Interviewer: The target is the DUF4806 domain-containing protein from Clytia hemisphaerica.

Target sequence: KEGTQERPSSSKNKDQYPLSEAAFQRKMVKLLLDSKSEIRKNNRQHAENLYNRGAPAKCTTIEQLLQFEKKLDNQEEYNKLIDLFMTVGGKDLRLVIRRMLQLITTNEVLSCINWDGNGDKISFNKKLKNIFQALVACASQKFKTTQENVKTKLQLVLKDAPDREGGL

Starting binder: MTEEEAKEFFMKLLKKYGKEFEEGKISAEEAIENILEVLKKESKKDLKAVLKYLKKLSDEVEDEDVAKLLSVFILGVMYLIEQ

Predicted structure:
């Protein structure tokens, strides 16, 4: 009989998911994401080809990120980064900046960076100017924000990197 | 197509090729490529509807791995529109 009063809505329902069809869509997308994780375990080079239809290989060291930054002096490479960053969604500026950065590098690398280069870290302001310009350009399309506000949120993202997966 | 039609269309593709992947018939890369190949045949008007839906979903998604996968599809659809 019945599982009656308790929780038909609260236990089966995802109260933070006001659209039940949206919840099913997320589950199906997550299914494909789980298969991508298995590809990474088995053949990471082949799997990366699909991610790189205009996206750079993800930078896993600070040296790779600095080399990537220098490549962005080329307009075609810079435009590819803009296209990549424009794919990023999110409800607030800080989340979108974090997601943009996590498309091109890791929390481990971000943990070695702050805005001014204090504490033996690499200066985002001095060493990653093209990436910052791209963040500002793309975030401004989405949030009607200023360069200063993007800088402020970026500093928070960098400050929090050691607390995220793989951060130092 | 409408936004609701774009949602239904994309989710149908996900269900089909996700199932084939789970059954071992295709790799995850093949699933993604097959979805993009089907989308390639759609008009630019319909691709823009799919893009709009995918971007809306990306704004709402909390799972970071799902957000990354959506970026892959969004990039692919943007590329197809520019063809």
């Amino acid at each position: 009989k019945e599982g009656t009063q308790e929780r038909p809505s609260s236990s089966k329902n995802k109260d933070q998911y006001p659209l039940s069809e949206a919840a099913f869509q997320r589950k199906m997308v997550k299914l494909l994401l789980d298969s991508k994780s298995e590809i990474r375990k088995n053949n990471r080079q082949h799997a990366e080809n699909l991610y790189n239809r205009g996206a750079p290989a993800k930078c896993t060291t600070i040296e790779q990120l600095l080399q990537f930054e220098k490549k962005l002096d080329n307009q075609e490479e810079y435009n590819k980064l803009i296209d990549l960053f424009m794919t990023v969604g999110g409800k607030d500026l800080r989340l979108v900046i974090r997601r943009m950065l996590q498309l091109i590098t890791t929390n481990e690398v971000l943990s070695c960076i702050n805005w001014d280069g204090n504490g033996d870290k690499i200066s985002f302001n001095k060493k990653l100017k093209n990436i910052f310009q791209a963040l500002v350009a793309c975030a401004s399309q989405k949030f009607k924000t200023t360069q200063e506000n993007v800088k402020t949120k970026l500093q928070l993202v960098l400050k929090d990197a050691p607390d995220r997966e793989g951060g130092l | 197509m409408t936004e609701e039609e774009a949602k239904e269309f994309f989710m149908k593709l996900l269900k089909k090729y996700g199932k084939e992947f789970e059954e071992g018939k295709i790799s995850a890369e093949e699933a993604i490529e097959n979805i993009l190949e089907v989308l390639k045949k759609e008009s630019k008007k319909d691709l823009k509807a799919v893009l709009k839906y995918l971007k809306k979903l990306s704004d709402e998604v909390e799972d970071e791995d799902v957000a990354k996968l959506l970026s892959v599809f969004i990039l692919g659809v943007m590329y197809l529109i520019e063809q």

Designer: All structures and binding outcomes here are computed, not measured.

Interviewer: Take p.Gly18Trp/p.Val61Tyr/p.Phe73Met. Only Val61 has steady contact, a backbone hydrogen bond to target Arg99. Stronger or weaker?

Designer: Far weaker, by prediction, so the start remains the working design. No reliable pose emerges to show why.

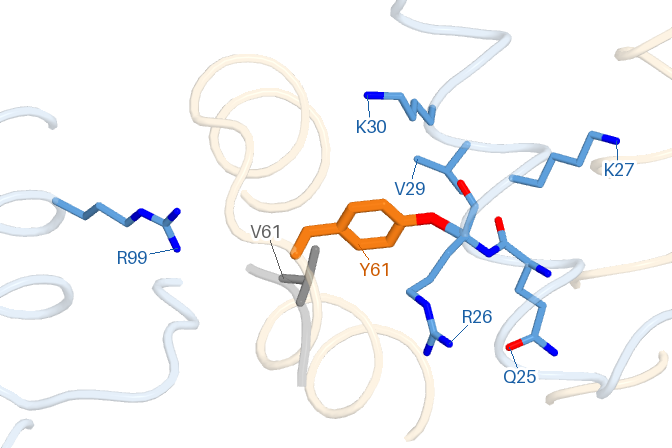
The p.Val61Tyr site near target Arg99, with the old side chain gray, the new one orange and target residues blue. In every panel, a dashed line is a polar contact in that particular model; a bond that most other predictions lack is treated as absent in the text.

Interviewer: In p.Leu36Trp/p.Asp65Ser/p.Leu69Asn, Leu36 lacks steady contact, Asp65 meets target Leu33, and Leu69 meets target Val29 and Leu33. What happens to affinity?

Designer: Predicted affinity rises, and this becomes the working design. Trp36 makes no steady contact, Ser65 grazes target Leu33, and Asn69 meets target Leu32. The pose shifts and binder Ser71 gains a hydrogen bond to target Thr87's backbone, so better overall seating may be the reason.

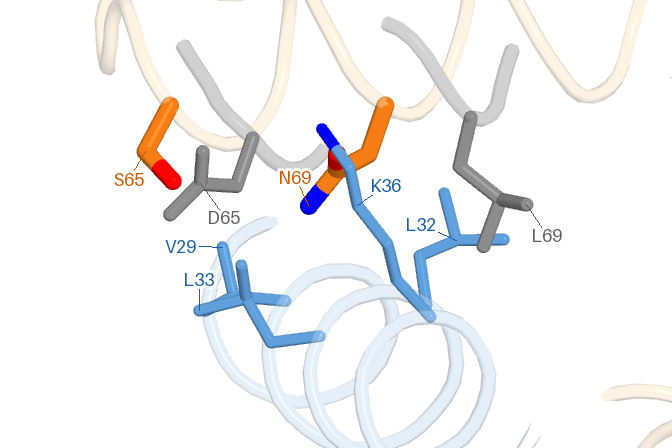
Replacements p.Leu69Asn/p.Asp65Ser beside target Val29, Leu32 and Leu33.

Interviewer: With p.Glu8Met/p.Leu57Met/p.Ile74Asn, Glu8 starts free, Leu57 against target Phe24, and Ile74 against target Thr87. Is a gain expected?

Designer: No, a large decrease. Met8 reaches target Pro18, Met57 adds target Gln25, and Asn74 stays against Thr87. Binder Ser71 loses a hydrogen bond to that threonine, which may outweigh the additions.

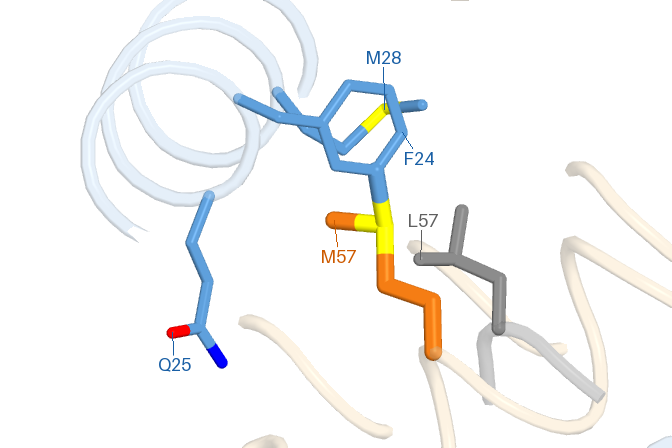
Replacement p.Leu57Met with target Phe24, Gln25 and Met28.

Interviewer: Imagine p.Glu8Leu/p.Gly18Glu/p.Glu64Arg. Gly18 brushes target Lys27 and Leu31, while Glu64 forms salt bridges with target Arg98 and Arg99. How would affinity compare?

Designer: Much lower, as modelled. Leu8 stays free and Glu18 meets target Lys27. Arg64 hydrogen-bonds to target Gln102 but sits near target Arg98 and Arg164, probably trading attraction for repulsion.

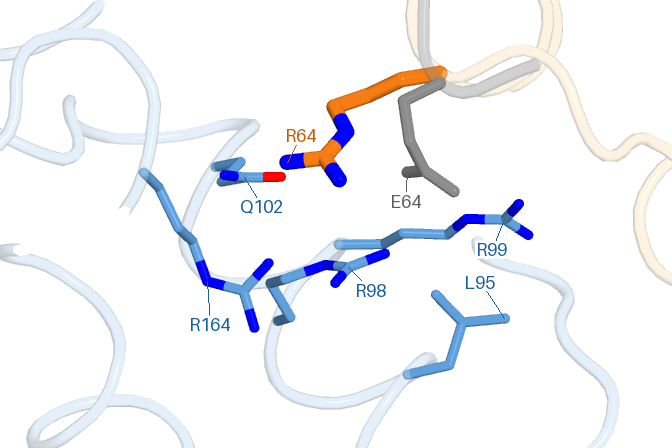
Replacement p.Glu64Arg among target Arg98, Arg99, Gln102 and Arg164.

Interviewer: Predict p.Glu29His/p.Glu62Asp/p.Leu75Pro. Glu29 is free, Glu62 grazes target Arg99, and Leu75 nestles among target Ala55, Asp83, Leu84 and Thr87.

Designer: Complex formation is predicted to be strongly disfavoured, with no dependable pose. Proline may disrupt the binder's fourth helix while removing leucine's packing.

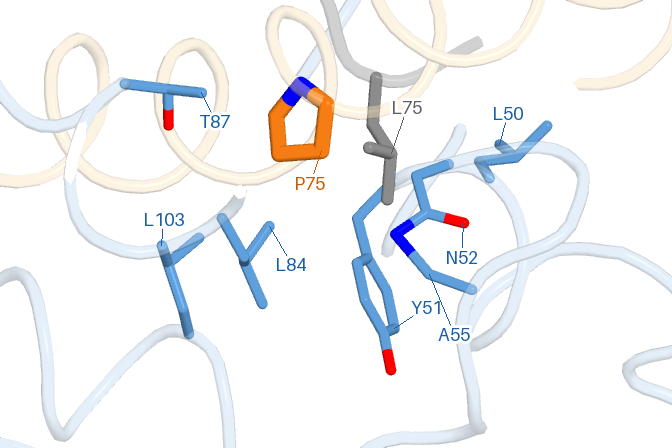
The p.Leu75Pro site near target Ala55, Leu84 and Thr87.

Interviewer: Rate p.Lys15Leu/p.Glu29Lys/p.Leu75Glu. Of these, only Leu75 holds the target steadily, in that same pocket.

Designer: It hurts the prediction badly, and again no pose is convincing. Glutamate suits helices, but its charge probably fits poorly between target Leu84 and acidic Asp83.

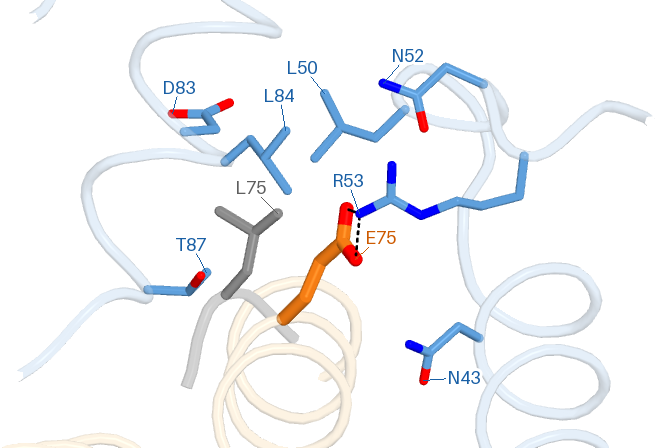
The p.Leu75Glu site near target Asp83, Leu84 and Thr87.

Interviewer: In p.Leu14Ile/p.Glu22Asp/p.Glu64Gly, Leu14 touches target Phe24 and Met28, Glu22 pairs with target Lys27 and Lys30, and Glu64 with the two arginines. Stronger or weaker?

Designer: Predicted to be far weaker. Ile14 adds target Lys27 and Leu31, but Asp22 keeps only Lys27 and Gly64 loses contact. The missing salt bridges plausibly dominate.

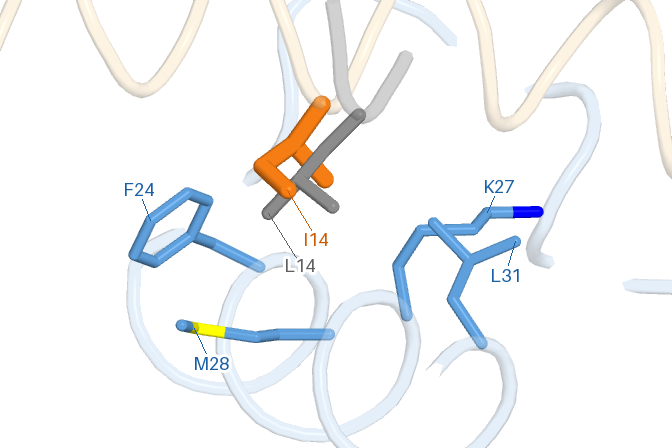
Replacement p.Leu14Ile with target Phe24, Lys27, Met28 and Leu31.

Interviewer: What does p.Lys12Ile/p.Glu60Arg/p.Ser71Leu do to affinity? Lys12 is free, Glu60 lies near target Glu21, and Ser71 hydrogen-bonds to target Thr87 beside Leu103.

Designer: Computed affinity falls sharply, leaving no trustworthy pose. Leucine cannot reproduce serine's side-chain hydrogen bonding, which may be the problem.

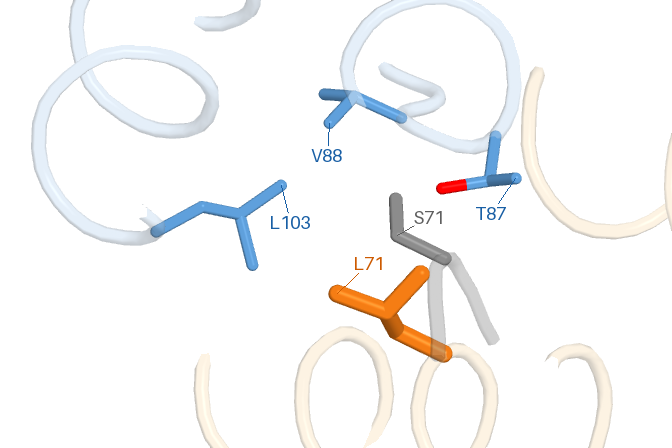
The p.Ser71Leu site near target Thr87, Val88 and Leu103.

Interviewer: Should p.Glu33Asn/p.Glu64Asp/p.Lys68Glu increase affinity? Glu33 has no steady partner, Glu64 bridges the arginines, and Lys68 sits near target Lys58.

Designer: Yes, an increase is expected, and this becomes the working design. Asn33 hydrogen-bonds to target Asn42, and Asp64 keeps both bridges. Glu68 pairs with target Arg40 and Lys58 and touches Leu103. Turning repulsion into attraction probably helps, though no replacement is tested alone.

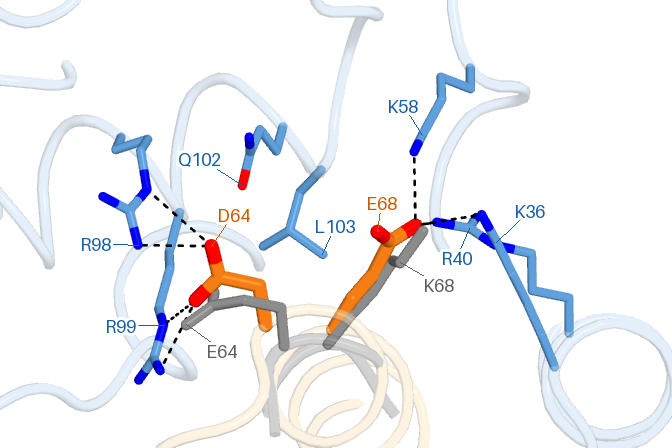
Replacements p.Glu64Asp/p.Lys68Glu with target Arg40, Lys58, Arg98 and Arg99.

Interviewer: Picture p.Glu29Gln/p.Ser71Ala/p.Phe73Leu. Glu29 now pairs with target Lys41 beside Glu38, Ser71 bonds to target Thr87, and Phe73 skims target Leu33 and Ile39. How does it compare?

Designer: Predicted affinity is lower. Gln29 meets target Ile39, Leu73 skims target Leu32, and Ala71 keeps the packing without the hydrogen bonds. Since even small alanine features in a loss, the hydroxyl may matter, though salt bridges to target Lys41 and Arg40 also go.

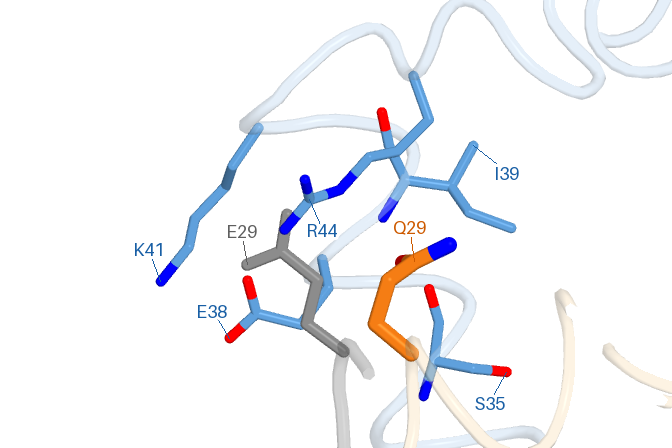
Replacement p.Glu29Gln near target Glu38, Ile39 and Lys41.

Interviewer: Predict p.Ser65Gly/p.Glu68Gln/p.Leu75Lys. Ser65 brushes target Asp34, Glu68 holds its two bridges, and Leu75 fills its pocket.

Designer: The complex is predicted to be heavily disfavoured. Gly65 loses contact, Gln68 only hydrogen-bonds to target Lys58, and Lys75 loses target Ala55 and Asp83. That pocket seems to dislike either charge, although neutralising position 68 could contribute.

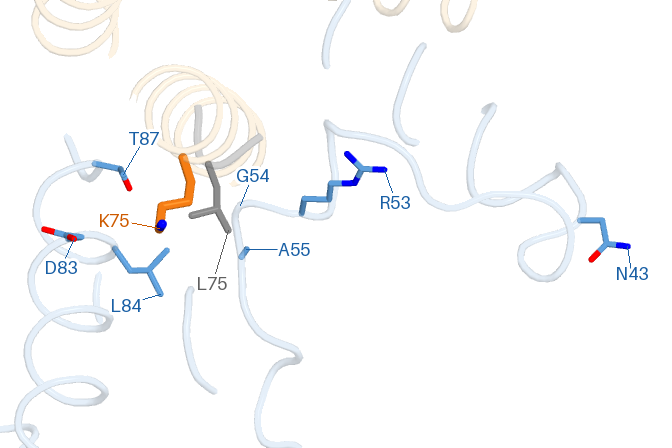
Replacement p.Leu75Lys with target Gly54, Leu84 and Thr87.

Interviewer: Rate p.Ser58Phe/p.Asp59Glu/p.Tyr79Phe. Ser58 grazes the target's Val88–Gly90 loop, Asp59 engages target Gly90 and Lys142, and Tyr79 touches target Leu50 and hydrogen-bonds to Arg53's backbone.

Designer: It hurts greatly in the model. Glu59 keeps both interactions and Phe58 presses against the loop, but Phe79 only rests on Arg53. Binder Glu62 and Ser71 also lose hydrogen bonds. Added bulk or the missing tyrosine hydroxyl could be responsible.

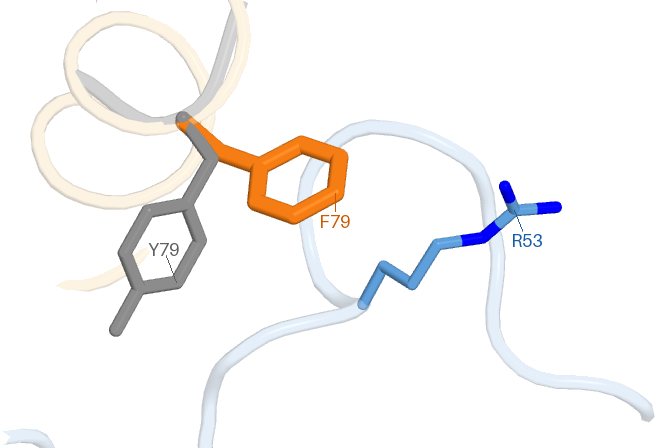
Replacement p.Tyr79Phe beside target Arg53, with the old binder overlaid on the new pose.

Interviewer: In p.Ile32Arg/p.Lys55Arg/p.Val66Ala, Ile32 contacts target Leu32 and Ile39, Lys55 grazes target Met86, and Val66 meets target Lys30. Stronger or weaker?

Designer: Neither; predicted binding is about equivalent, and the working design stays. Arg32 bridges to target Glu38 and bonds to nearby backbone, Arg55 bonds to Met86's backbone, and Ala66 retains Lys30. These gains may offset losing binder Glu68's bridge to target Arg40.

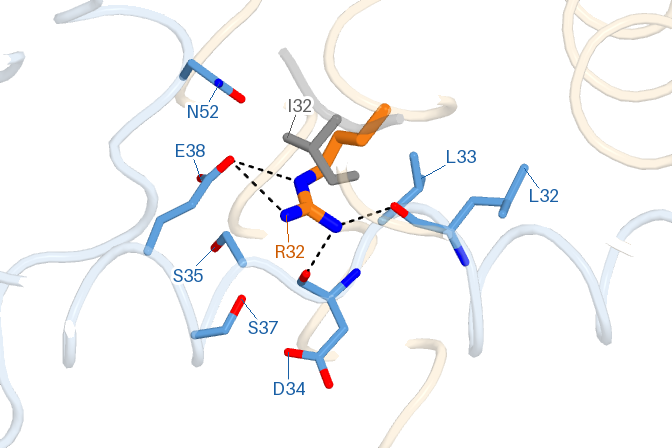
Replacement p.Ile32Arg with target Leu32, Asp34 and Glu38.

Interviewer: What happens with p.Lys15Tyr/p.Ile32Leu/p.Val72Gly? Lys15 touches target Phe24, Ile32 sits as before, and Val72 lies against target Ile39, Arg40 and Asn43.

Designer: Modelled affinity holds roughly steady, so nothing is carried forward. Tyr15 meets target Tyr17, Leu32 meets target Tyr51, and Gly72 just brushes target Asn52. The bridge to target Arg40 disappears again. The contacts don't explain why losing valine is tolerated.

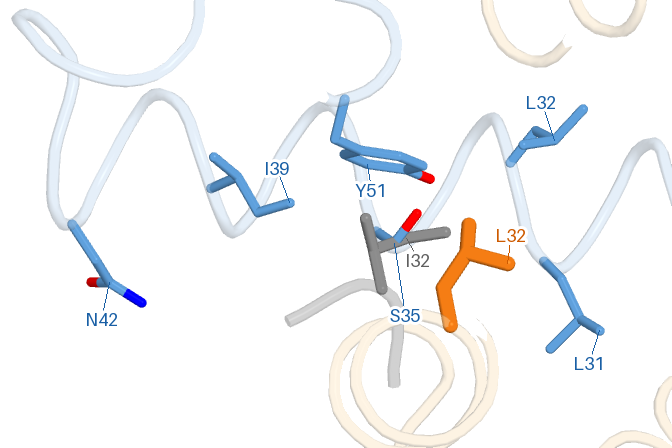
Replacement p.Ile32Leu near target Leu32, Ile39 and Tyr51.

Interviewer: Is a gain expected from p.Lys15Arg/p.Val72Ile/p.Ile74Trp? Lys15 and Val72 start with those same partners, and Ile74 rests on target Thr87.

Designer: No, a steep decrease. Arg15 meets target Leu19, Ile72 adds target Leu103, and Trp74 remains on Thr87. Binder Leu75 loses target Leu84, suggesting that larger neighbours unseat it.

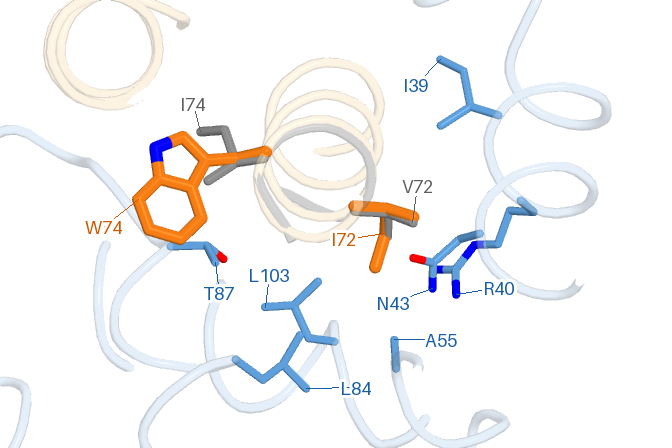
Replacements p.Val72Ile/p.Ile74Trp with target Ile39, Leu84, Thr87 and Leu103.

Interviewer: Imagine p.Ser58Pro/p.Ser71Val/p.Glu82Val. Ser58 skims the target loop, Ser71 bonds to target Thr87, and Glu82 pairs with target Arg53 near Asp83. How would affinity compare?

Designer: Far lower, by prediction. Pro58 contacts target Gly89 and Arg99, Val71 packs without hydrogen bonding, and Val82 loses contact. Binder Leu75 and Met78 shed packing too, so the fourth helix probably sits less snugly.

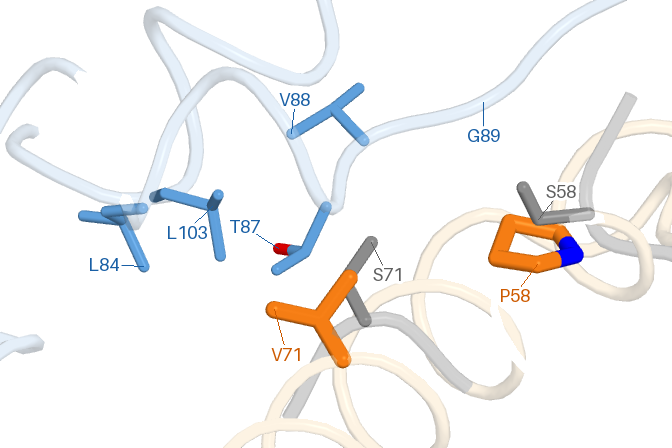
Replacements p.Ser71Val/p.Ser58Pro near target Thr87, Gly89 and Leu103.

Interviewer: Which design is best overall?

Designer: The one combining p.Leu36Trp/p.Asp65Ser/p.Leu69Asn with p.Glu33Asn/p.Glu64Asp/p.Lys68Glu. It is predicted to bind far better than the start, with a confidently modelled interface.

Its sequence: MTEEEAKEFFMKLLKKYGKEFEEGKISAEEAINNIWEVLKKESKKDLKAVLKYLKKLSDEVEDDSVAENLSVFILGVMYLIEQ

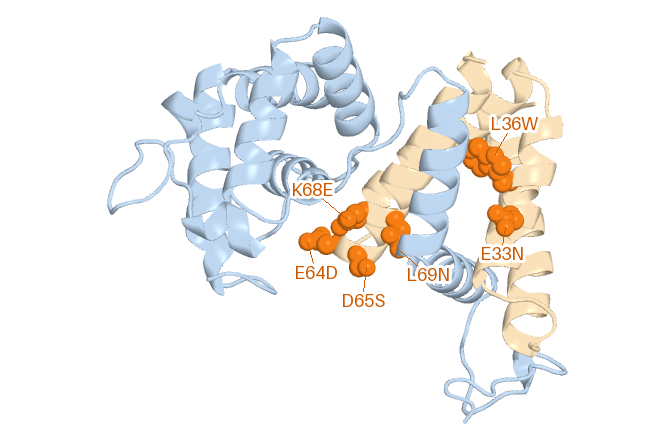
The final complex, target pale blue and binder pale orange, with changed side chains as orange spheres.

Interviewer: What does this target want from a binder?

Designer: The predictions favor an interface centred on the binder's fourth helix. That means an acid at 64 for target Arg98 and Arg99, another at 68 for target Lys58, serine's hydroxyl at 71 for target Thr87, and leucine at 75 against target Ala55 and Leu84. Binder Ile74, Tyr79 and Glu82 appear worth keeping, while positions 32 and 66 look more forgiving.

They disfavor positive charge facing the target's basic patch, charge or proline at 75, nonpolar replacements at 71, and bulk at 58 or 74. Because replacements always come in groups, each preference remains an inference.